# Designing a minibinder against a Fusarium oxysporum Apple domain-containing protein

The target is an Apple domain-containing protein from Fusarium oxysporum.

Target sequence: MTCAEEKEACLERETVLKAELASSKDQLAASQAECDSSRADSALLKDILQSNCTSQHTKYGMVAGTRYRFWCGRFHEPAGQRESHSTATMEACVKLCTSKPWCTMVLHGIFRETCQLYDRKVKIEATPPQSSVLWNSAVNDQA

Starting binder: QSDAEAEALEDRLIELLAQILDDNPKVPPEAMSTLKNILERLYRFYDRRAARASDDGDSDSDADSDAAARIVRRFRRILEVLERMRRRQ

Computed backbone of the complex, before any changes:
Amino acid sequence: MTCAEEKEACLERETVLKAELASSKDQLAASQAECDSSRADSALLKDILQSNCTSQHTKYGMVAGTRYRFWCGRFHEPAGQRESHSTATMEACVKLCTSKPWCTMVLHGIFRETCQLYDRKVKIEATPPQSSVLWNSAVNDQA
Amino acid sequence: QSDAEAEALEDRLIELLAQILDDNPKVPPEAMSTLKNILERLYRFYDRRAARASDDGDSDSDADSDAAARIVRRFRRILEVLERMRRRQ
Repeated sequence: MTCAEEKEACLERETVLKAELASSKDQLAASQAECDSSRADSALLKDILQSNCTSQHTKYGMVAGTRYRFWCGRFHEPAGQRESHSTATMEACVKLCTSKPWCTMVLHGIFRETCQLYDRKVKIEATPPQSSVLWNSAVNDQA
Repeated sequence: QSDAEAEALEDRLIELLAQILDDNPKVPPEAMSTLKNILERLYRFYDRRAARASDDGDSDSDADSDAAARIVRRFRRILEVLERMRRRQ
């Protein structure tokens, strides 16, 4: 085998490796885009199921002069439900709670637009142990 | 009775969605088929209600009709997202 033949074989191998590298880079970019799209779809799905609650998750908000802490897809164990209403939004459900001096916690289900009002006392800083994408919750700071 | 059947279908739909979201949202093909079947049955249920209200020349409560429409739109949006996720798998 001559030196010229070895050089030509090396250049051909380099061409093949460059093509393989370009293909691998394209595959990596496609995989990353697919992963980003999957994350965006998951976030959109959660937002649909929880009706805009995800931006308020674990945060505090004021409703008609009363401070609430919000959880999305989580709730403290529901007991002592005193009223059940139909409200299209979590905000409407929390407003109902604010209008009632006994109300300390709500659960809102977006699919049935169910608003459940409770007089249960819970620590506002406690993280709810139960989870369900169906239910969002809010606890007021009366204690 | 038929309201109870729709409620049971909604409960089943919501359980499946929760499982998908909890399990790092990959959509098994059998789950997608089940979701489509449930959604089609719910569409027929609400479509029959709308047809009856039209025949009577009287809408049911405006609030009930609006709620039904919102529910169907949410299901449609959710199904569209899930189908997109499934096609990527």

All structures and binding effects here are computed predictions, not measurements.

## 1. Pro25Gln

Problem: Could you tell me whether the binder mutation Pro25Gln tends to improve or spoil binding?

Solution: It is predicted to do neither. Pro25, in a loop, has no lasting contact. Glutamine adds a hydrogen bond to target Ser42, perhaps worth little because water offers similar bonds. The starting binder remains the template, the best design so far.

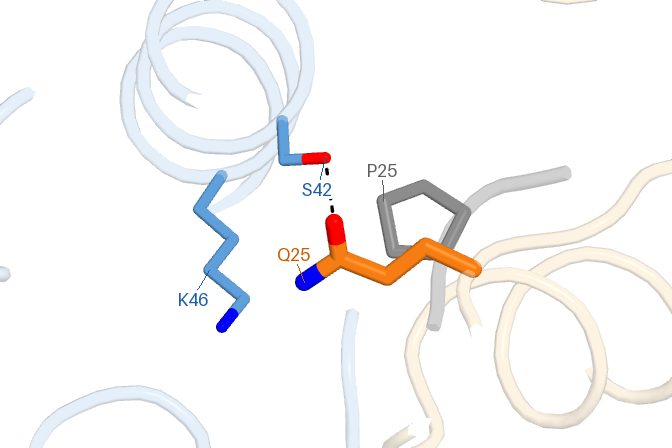
Pro25Gln near target Ser42 and Lys46, with the old side chain gray, the new one orange and target residues blue. Here and below, any dashes link polar atoms that lie close in one sampled model; the text follows the consensus of the predictions, so the two can differ.

## 2. Glu7Leu + Ala18Gln + Pro25Tyr

Problem: May I ask whether Glu7Leu + Ala18Gln + Pro25Tyr is bad news for binding?

Solution: No, the prediction is good news, and this becomes the template. Tyr25 rests against target Ser42 and Leu45, where its ring may cover greasy surface. In the first helix, Leu7 gives up a salt bridge to target Arg112, while Gln18 brushes target Ser131 and Ser132 instead of Val133. No single mutation can be credited.

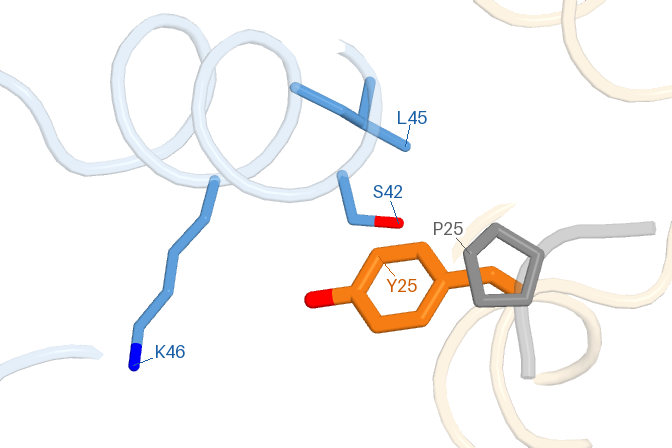
Pro25Tyr beside target Ser42, Leu45 and Lys46.

## 3. Glu10Tyr + Tyr46Trp

Problem: Would Glu10Tyr + Tyr46Trp hurt the binder's grip?

Solution: Yes, predicted binding weakens greatly, and the binder cannot be placed reliably. Glu10 in the first helix forms a salt bridge with target Arg112, and Tyr46 in the second hydrogen-bonds to it. Losing both the charge and the original hydroxyl may leave that arginine poorly partnered.

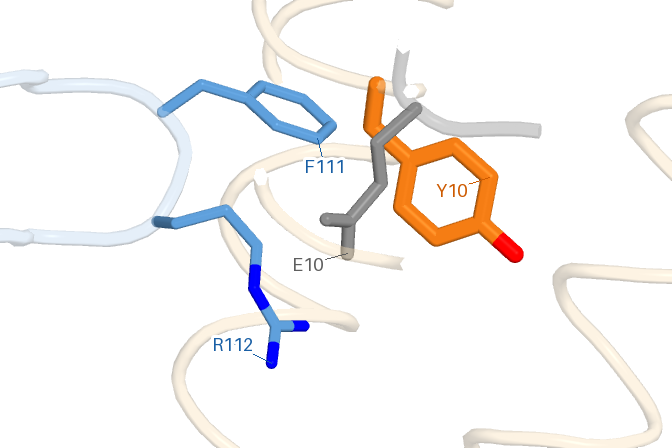
Glu10Tyr, laid onto the earlier pose, near target Phe111 and Arg112.

## 4. Ile14Gly + Ala67Arg

Problem: Would Ile14Gly + Ala67Arg disrupt binding?

Solution: No, it enhances predicted binding, and both mutations join the template. In the third helix, Ala67 only grazes target Glu113. Arginine lies along that acidic residue and hydrogen-bonds to target Ser86 and the Arg112 backbone. In the first helix, Gly14 gives up most of isoleucine's contact with target Leu134. The arginine is a plausible source of the gain, but is not tested alone.

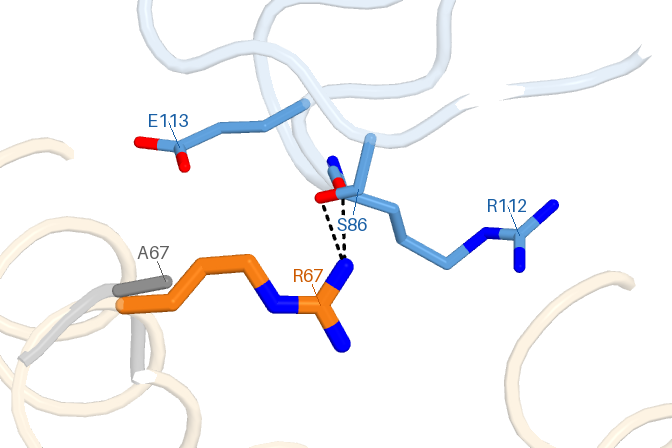
Ala67Arg with target Ser86, Arg112 and Glu113.

## 5. Leu7Ala + Arg70Glu

Problem: Would ordering Leu7Ala + Arg70Glu give me a better binder?

Solution: No, a worse one is expected. Leu7 has settled against target Arg112 in the template, and alanine hardly reaches it. In the third helix, Arg70Glu removes a salt bridge to target Glu113 and introduces a like charge, which is probably unwelcome.

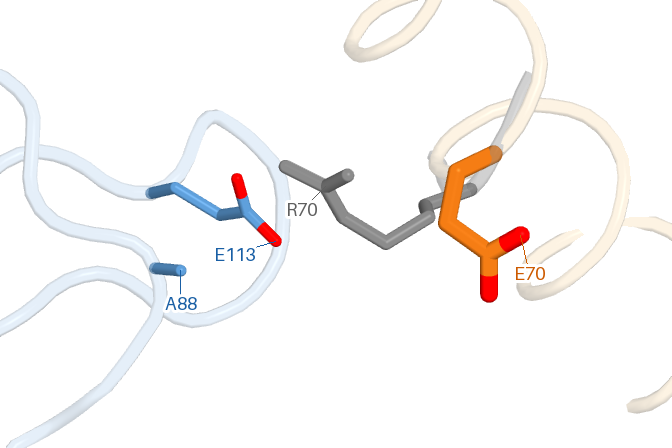
Arg70Glu near target Ala88 and Glu113.

## 6. Arg70Tyr

Problem: How is binding affected by Arg70Tyr?

Solution: Negatively, by prediction. Tyrosine only skims target Glu113, and a hydrogen bond from binder Tyr46 to target Arg112 does not compensate. Since even a neutral replacement loses ground, the salt bridge itself seems valuable.

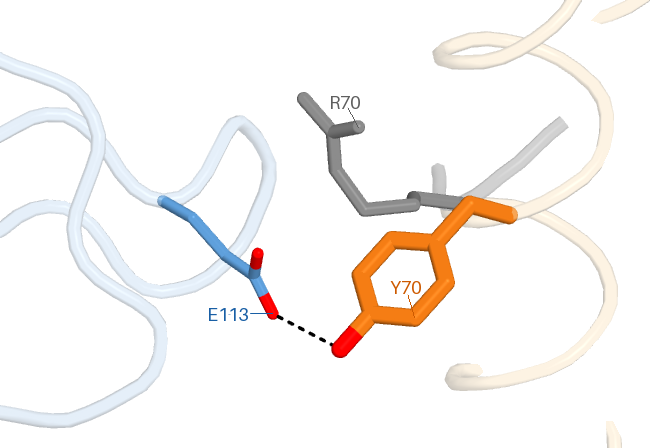
Arg70Tyr near target Glu113, with the old binder laid onto the new pose.

## 7. Gly14Met + Met85Ala

Problem: Could you tell me whether Gly14Met + Met85Ala tends to improve or spoil binding?

Solution: It is predicted to spoil it badly. Met14 restores contact with target Leu134, but Ala85 in the third helix loses most of methionine's contact with target Asp41. Binder Ile71 also leaves target Arg112. Crowding at 14 or a gap at 85 could be responsible.

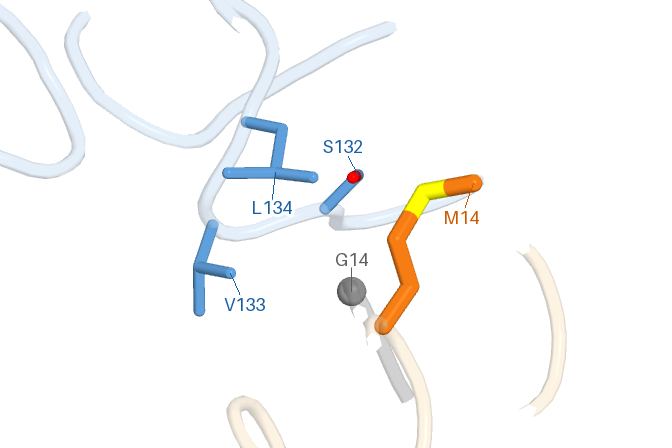
Gly14Met beside target Ser132, Val133 and Leu134.

## 8. Leu13Arg + Gln18Tyr + Arg88Gln

Problem: Is Leu13Arg + Gln18Tyr + Arg88Gln bad news for binding?

Solution: Yes, the prediction is very bad news, with no dependable bound arrangement. In the template's first helix, Leu13 nestles against target Phe111 and Leu134, and Gln18 hydrogen-bonds to the target's Val133 backbone. Arg88, in the third helix, pairs with target Asp41. Putting charge on an oily patch is a likely cost, though the other mutations may contribute.

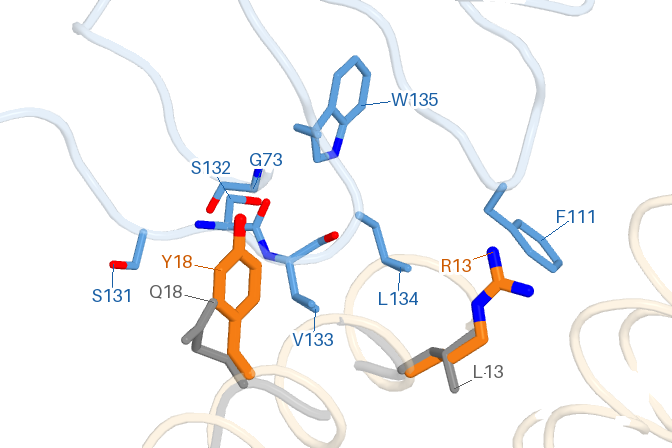
Gln18Tyr and Leu13Arg, laid onto the earlier pose, near target Phe111, Ser131, Val133 and Leu134.

## 9. Gly14Leu + Arg74Leu + Val81Phe

Problem: Would Gly14Leu + Arg74Leu + Val81Phe hurt the binder's grip?

Solution: Yes, predicted binding falls sharply, and the binder's placement becomes uncertain. Leucine cannot reproduce the third-helix Arg74's salt bridge to target Glu113 or its hydrogen bond to the Ile110 backbone. Added bulk might also crowd position 14, near target Leu134, or 81, against target Asp41 and Leu44.

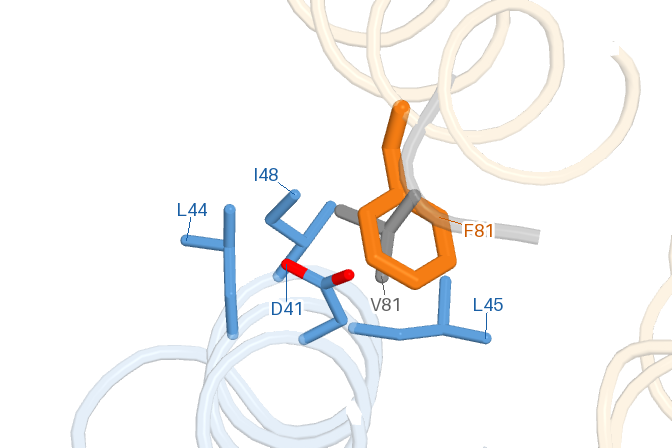
Val81Phe near target Asp41, Leu44, Leu45 and Ile48.

## 10. Glu10Ala + Gln18Ala + Arg77Gln

Problem: Would Glu10Ala + Gln18Ala + Arg77Gln disrupt binding?

Solution: Yes, modelled binding suffers. Ala10 loses the salt bridge to target Arg112, Ala18 loses the hydrogen bond to target Val133, and Gln77 in the third helix scarcely reaches target Ile48, which arginine lay against. All three side chains are shorter, and the cost may be shared.

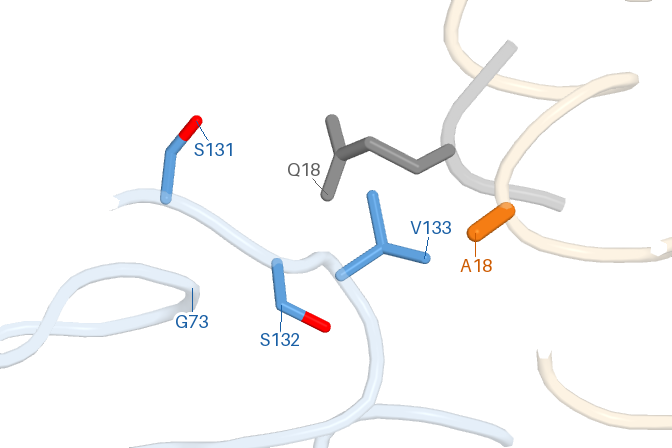
Gln18Ala near target Ser131, Ser132 and Val133.

## 11. Leu7Glu + Ile71Ser + Ile78Val

Problem: Would ordering Leu7Glu + Ile71Ser + Ile78Val give me a better binder?

Solution: No, an equivalent one is expected, so the template stays. Glu7 loses leucine's contact with target Arg112. In the third helix, Ser71 also leaves Arg112 but hydrogen-bonds to the target's Phe111 backbone. Val78 keeps target Leu45 and Ile48 and adds Leu49, suggesting that a smaller hydrophobic residue fits. Gains and losses may cancel.

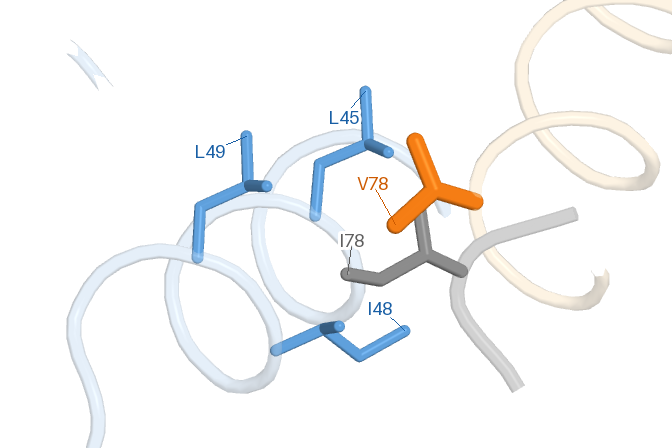
Ile78Val against target Leu45, Ile48 and Leu49.

## 12. Leu13Phe

Problem: How is binding affected by Leu13Phe?

Solution: Positively, by prediction, making this the template. Phenylalanine touches the same target residues as leucine, Phe111 and Leu134, but its broader ring probably covers them better. Binder Glu10 also gains contact with target Trp135, and binder Arg74 gains a hydrogen bond to the target's Ala88 backbone.

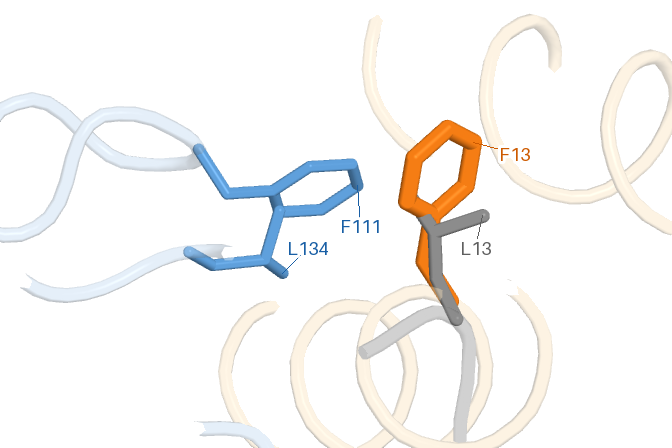
Leu13Phe against target Phe111 and Leu134.

## 13. Arg74His

Problem: Could you tell me whether Arg74His tends to improve or spoil binding?

Solution: It is predicted to spoil it severely. Arg74 touches target Asn52 and Ile110, hydrogen-bonds to the Ala88 and Ile110 backbones, and pairs with Glu113. Histidine, shorter and mostly uncharged, meets only target Phe111. Both reach and charge appear to matter.

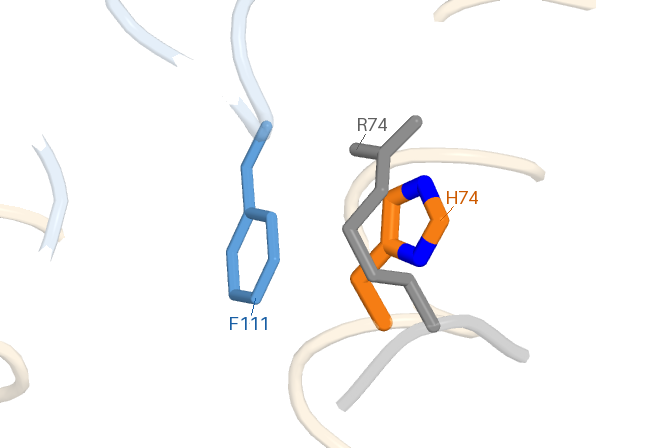
Arg74His near target Phe111, with the old binder laid onto the new pose.

## 14. Asp11Thr + Met85Lys + Arg88Tyr

Problem: Is Asp11Thr + Met85Lys + Arg88Tyr bad news for binding?

Solution: The prediction is neither good nor bad, and the template stays. Position 11, in the first helix, holds no lasting contact either way. Tyr88 stays against target Ser37 but loses the Asp41 salt bridge. Lys85 keeps methionine's contact with Asp41 and hydrogen-bonds to target Ser38 and Ser42, possibly compensating.

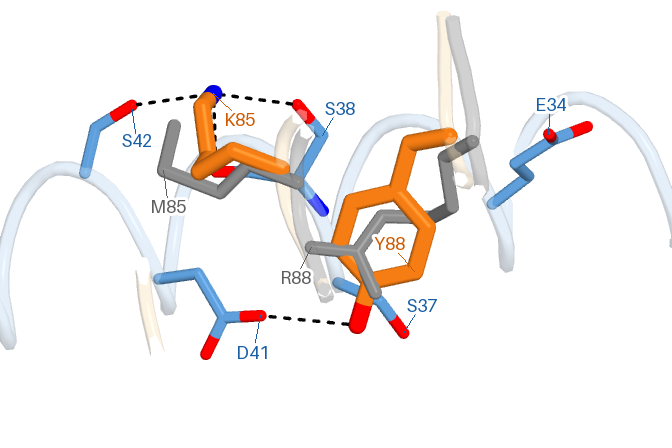
Arg88Tyr and Met85Lys near target Glu34, Ser37, Ser38, Asp41 and Ser42.

## 15. Phe13Gly + Gln18Ala + Val81Phe

Problem: Would Phe13Gly + Gln18Ala + Val81Phe hurt the binder's grip?

Solution: Yes, predicted binding weakens greatly. Gly13 abandons target Phe111 and Leu134, and Ala18 loses the hydrogen bond to target Val133. Phe81 keeps target Leu44 but trades Asp41 for Leu45. Uncovering the hydrophobic patch is a likely cause, though it is not isolated.

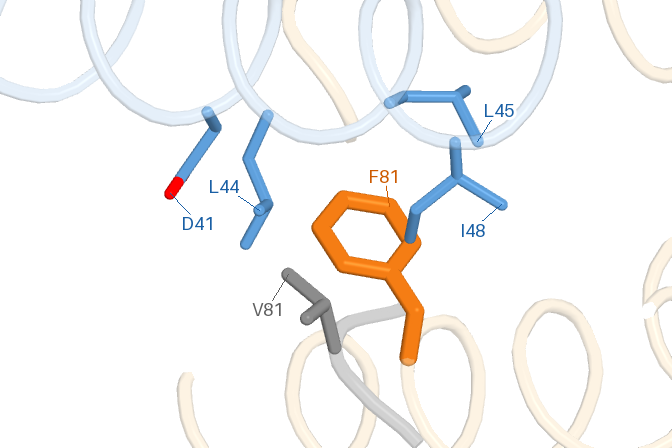
Val81Phe near target Asp41, Leu44, Leu45 and Ile48, with the old binder laid onto the new pose.

## 16. Leu9Phe + Leu42Val

Problem: Would Leu9Phe + Leu42Val disrupt binding?

Solution: No, predicted binding looks undisturbed, and the template stays. Position 9 in the first helix only brushes target Phe111 with either side chain. In the second helix, Val42 keeps leucine's contact with Phe111. These hydrophobic swaps seem to be tolerated.

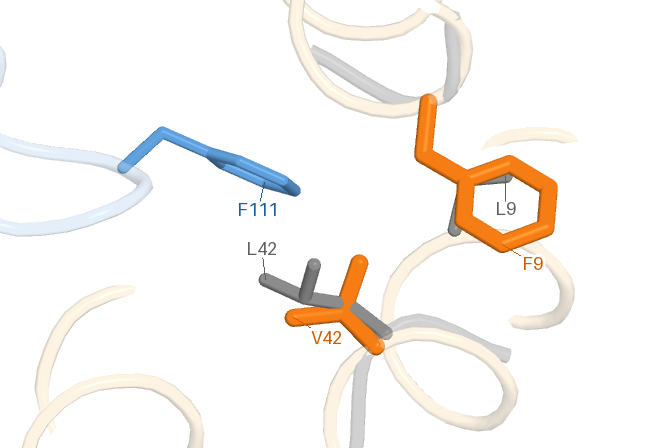
Leu42Val and Leu9Phe around target Phe111.

## What the predictions favor

The best design is candidate 12, carrying Glu7Leu + Leu13Phe + Ile14Gly + Ala18Gln + Pro25Tyr + Ala67Arg. It is predicted to bind far better than the starting binder, with a confidently modelled interface.

Final binder: QSDAEALALEDRFGELLQQILDDNYKVPPEAMSTLKNILERLYRFYDRRAARASDDGDSDSDADSDRAARIVRRFRRILEVLERMRRRQ

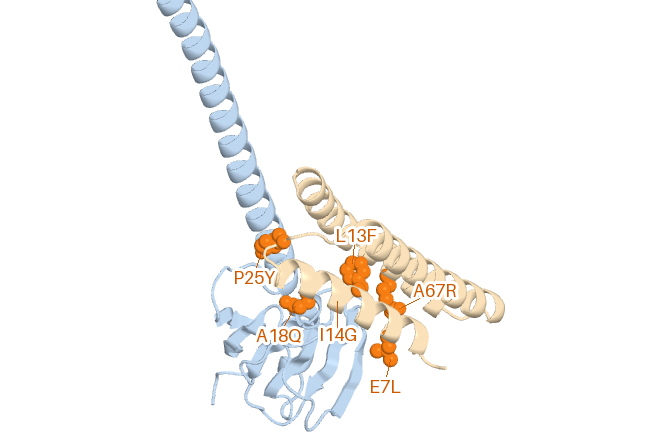
The final complex, with the target pale blue, the binder pale orange and the mutated side chains as orange spheres.

The clearest predicted preferences come from single mutations: arginines at binder positions 70 and 74, facing target Glu113, and phenylalanine at 13, covering target Phe111 and Leu134.

Combined mutations suggest, less firmly, keeping Arg67 beside target Glu113, Glu10 against target Arg112, and Gln18 at the target's Val133 backbone. Along the target helix bearing Leu44, Leu45 and Ile48, the favored design offers binder Tyr25 and branched hydrophobic residues at 78 and 81. Around target Asp41, it uses binder Arg84 and Arg88, with a long side chain at 85.

The predictions argue above all against removing positive charge at 70 or 74. Candidates with arginine or glycine at 13, renewed bulk at 14, or phenylalanine at 81 also fare poorly, although other mutations always accompany these.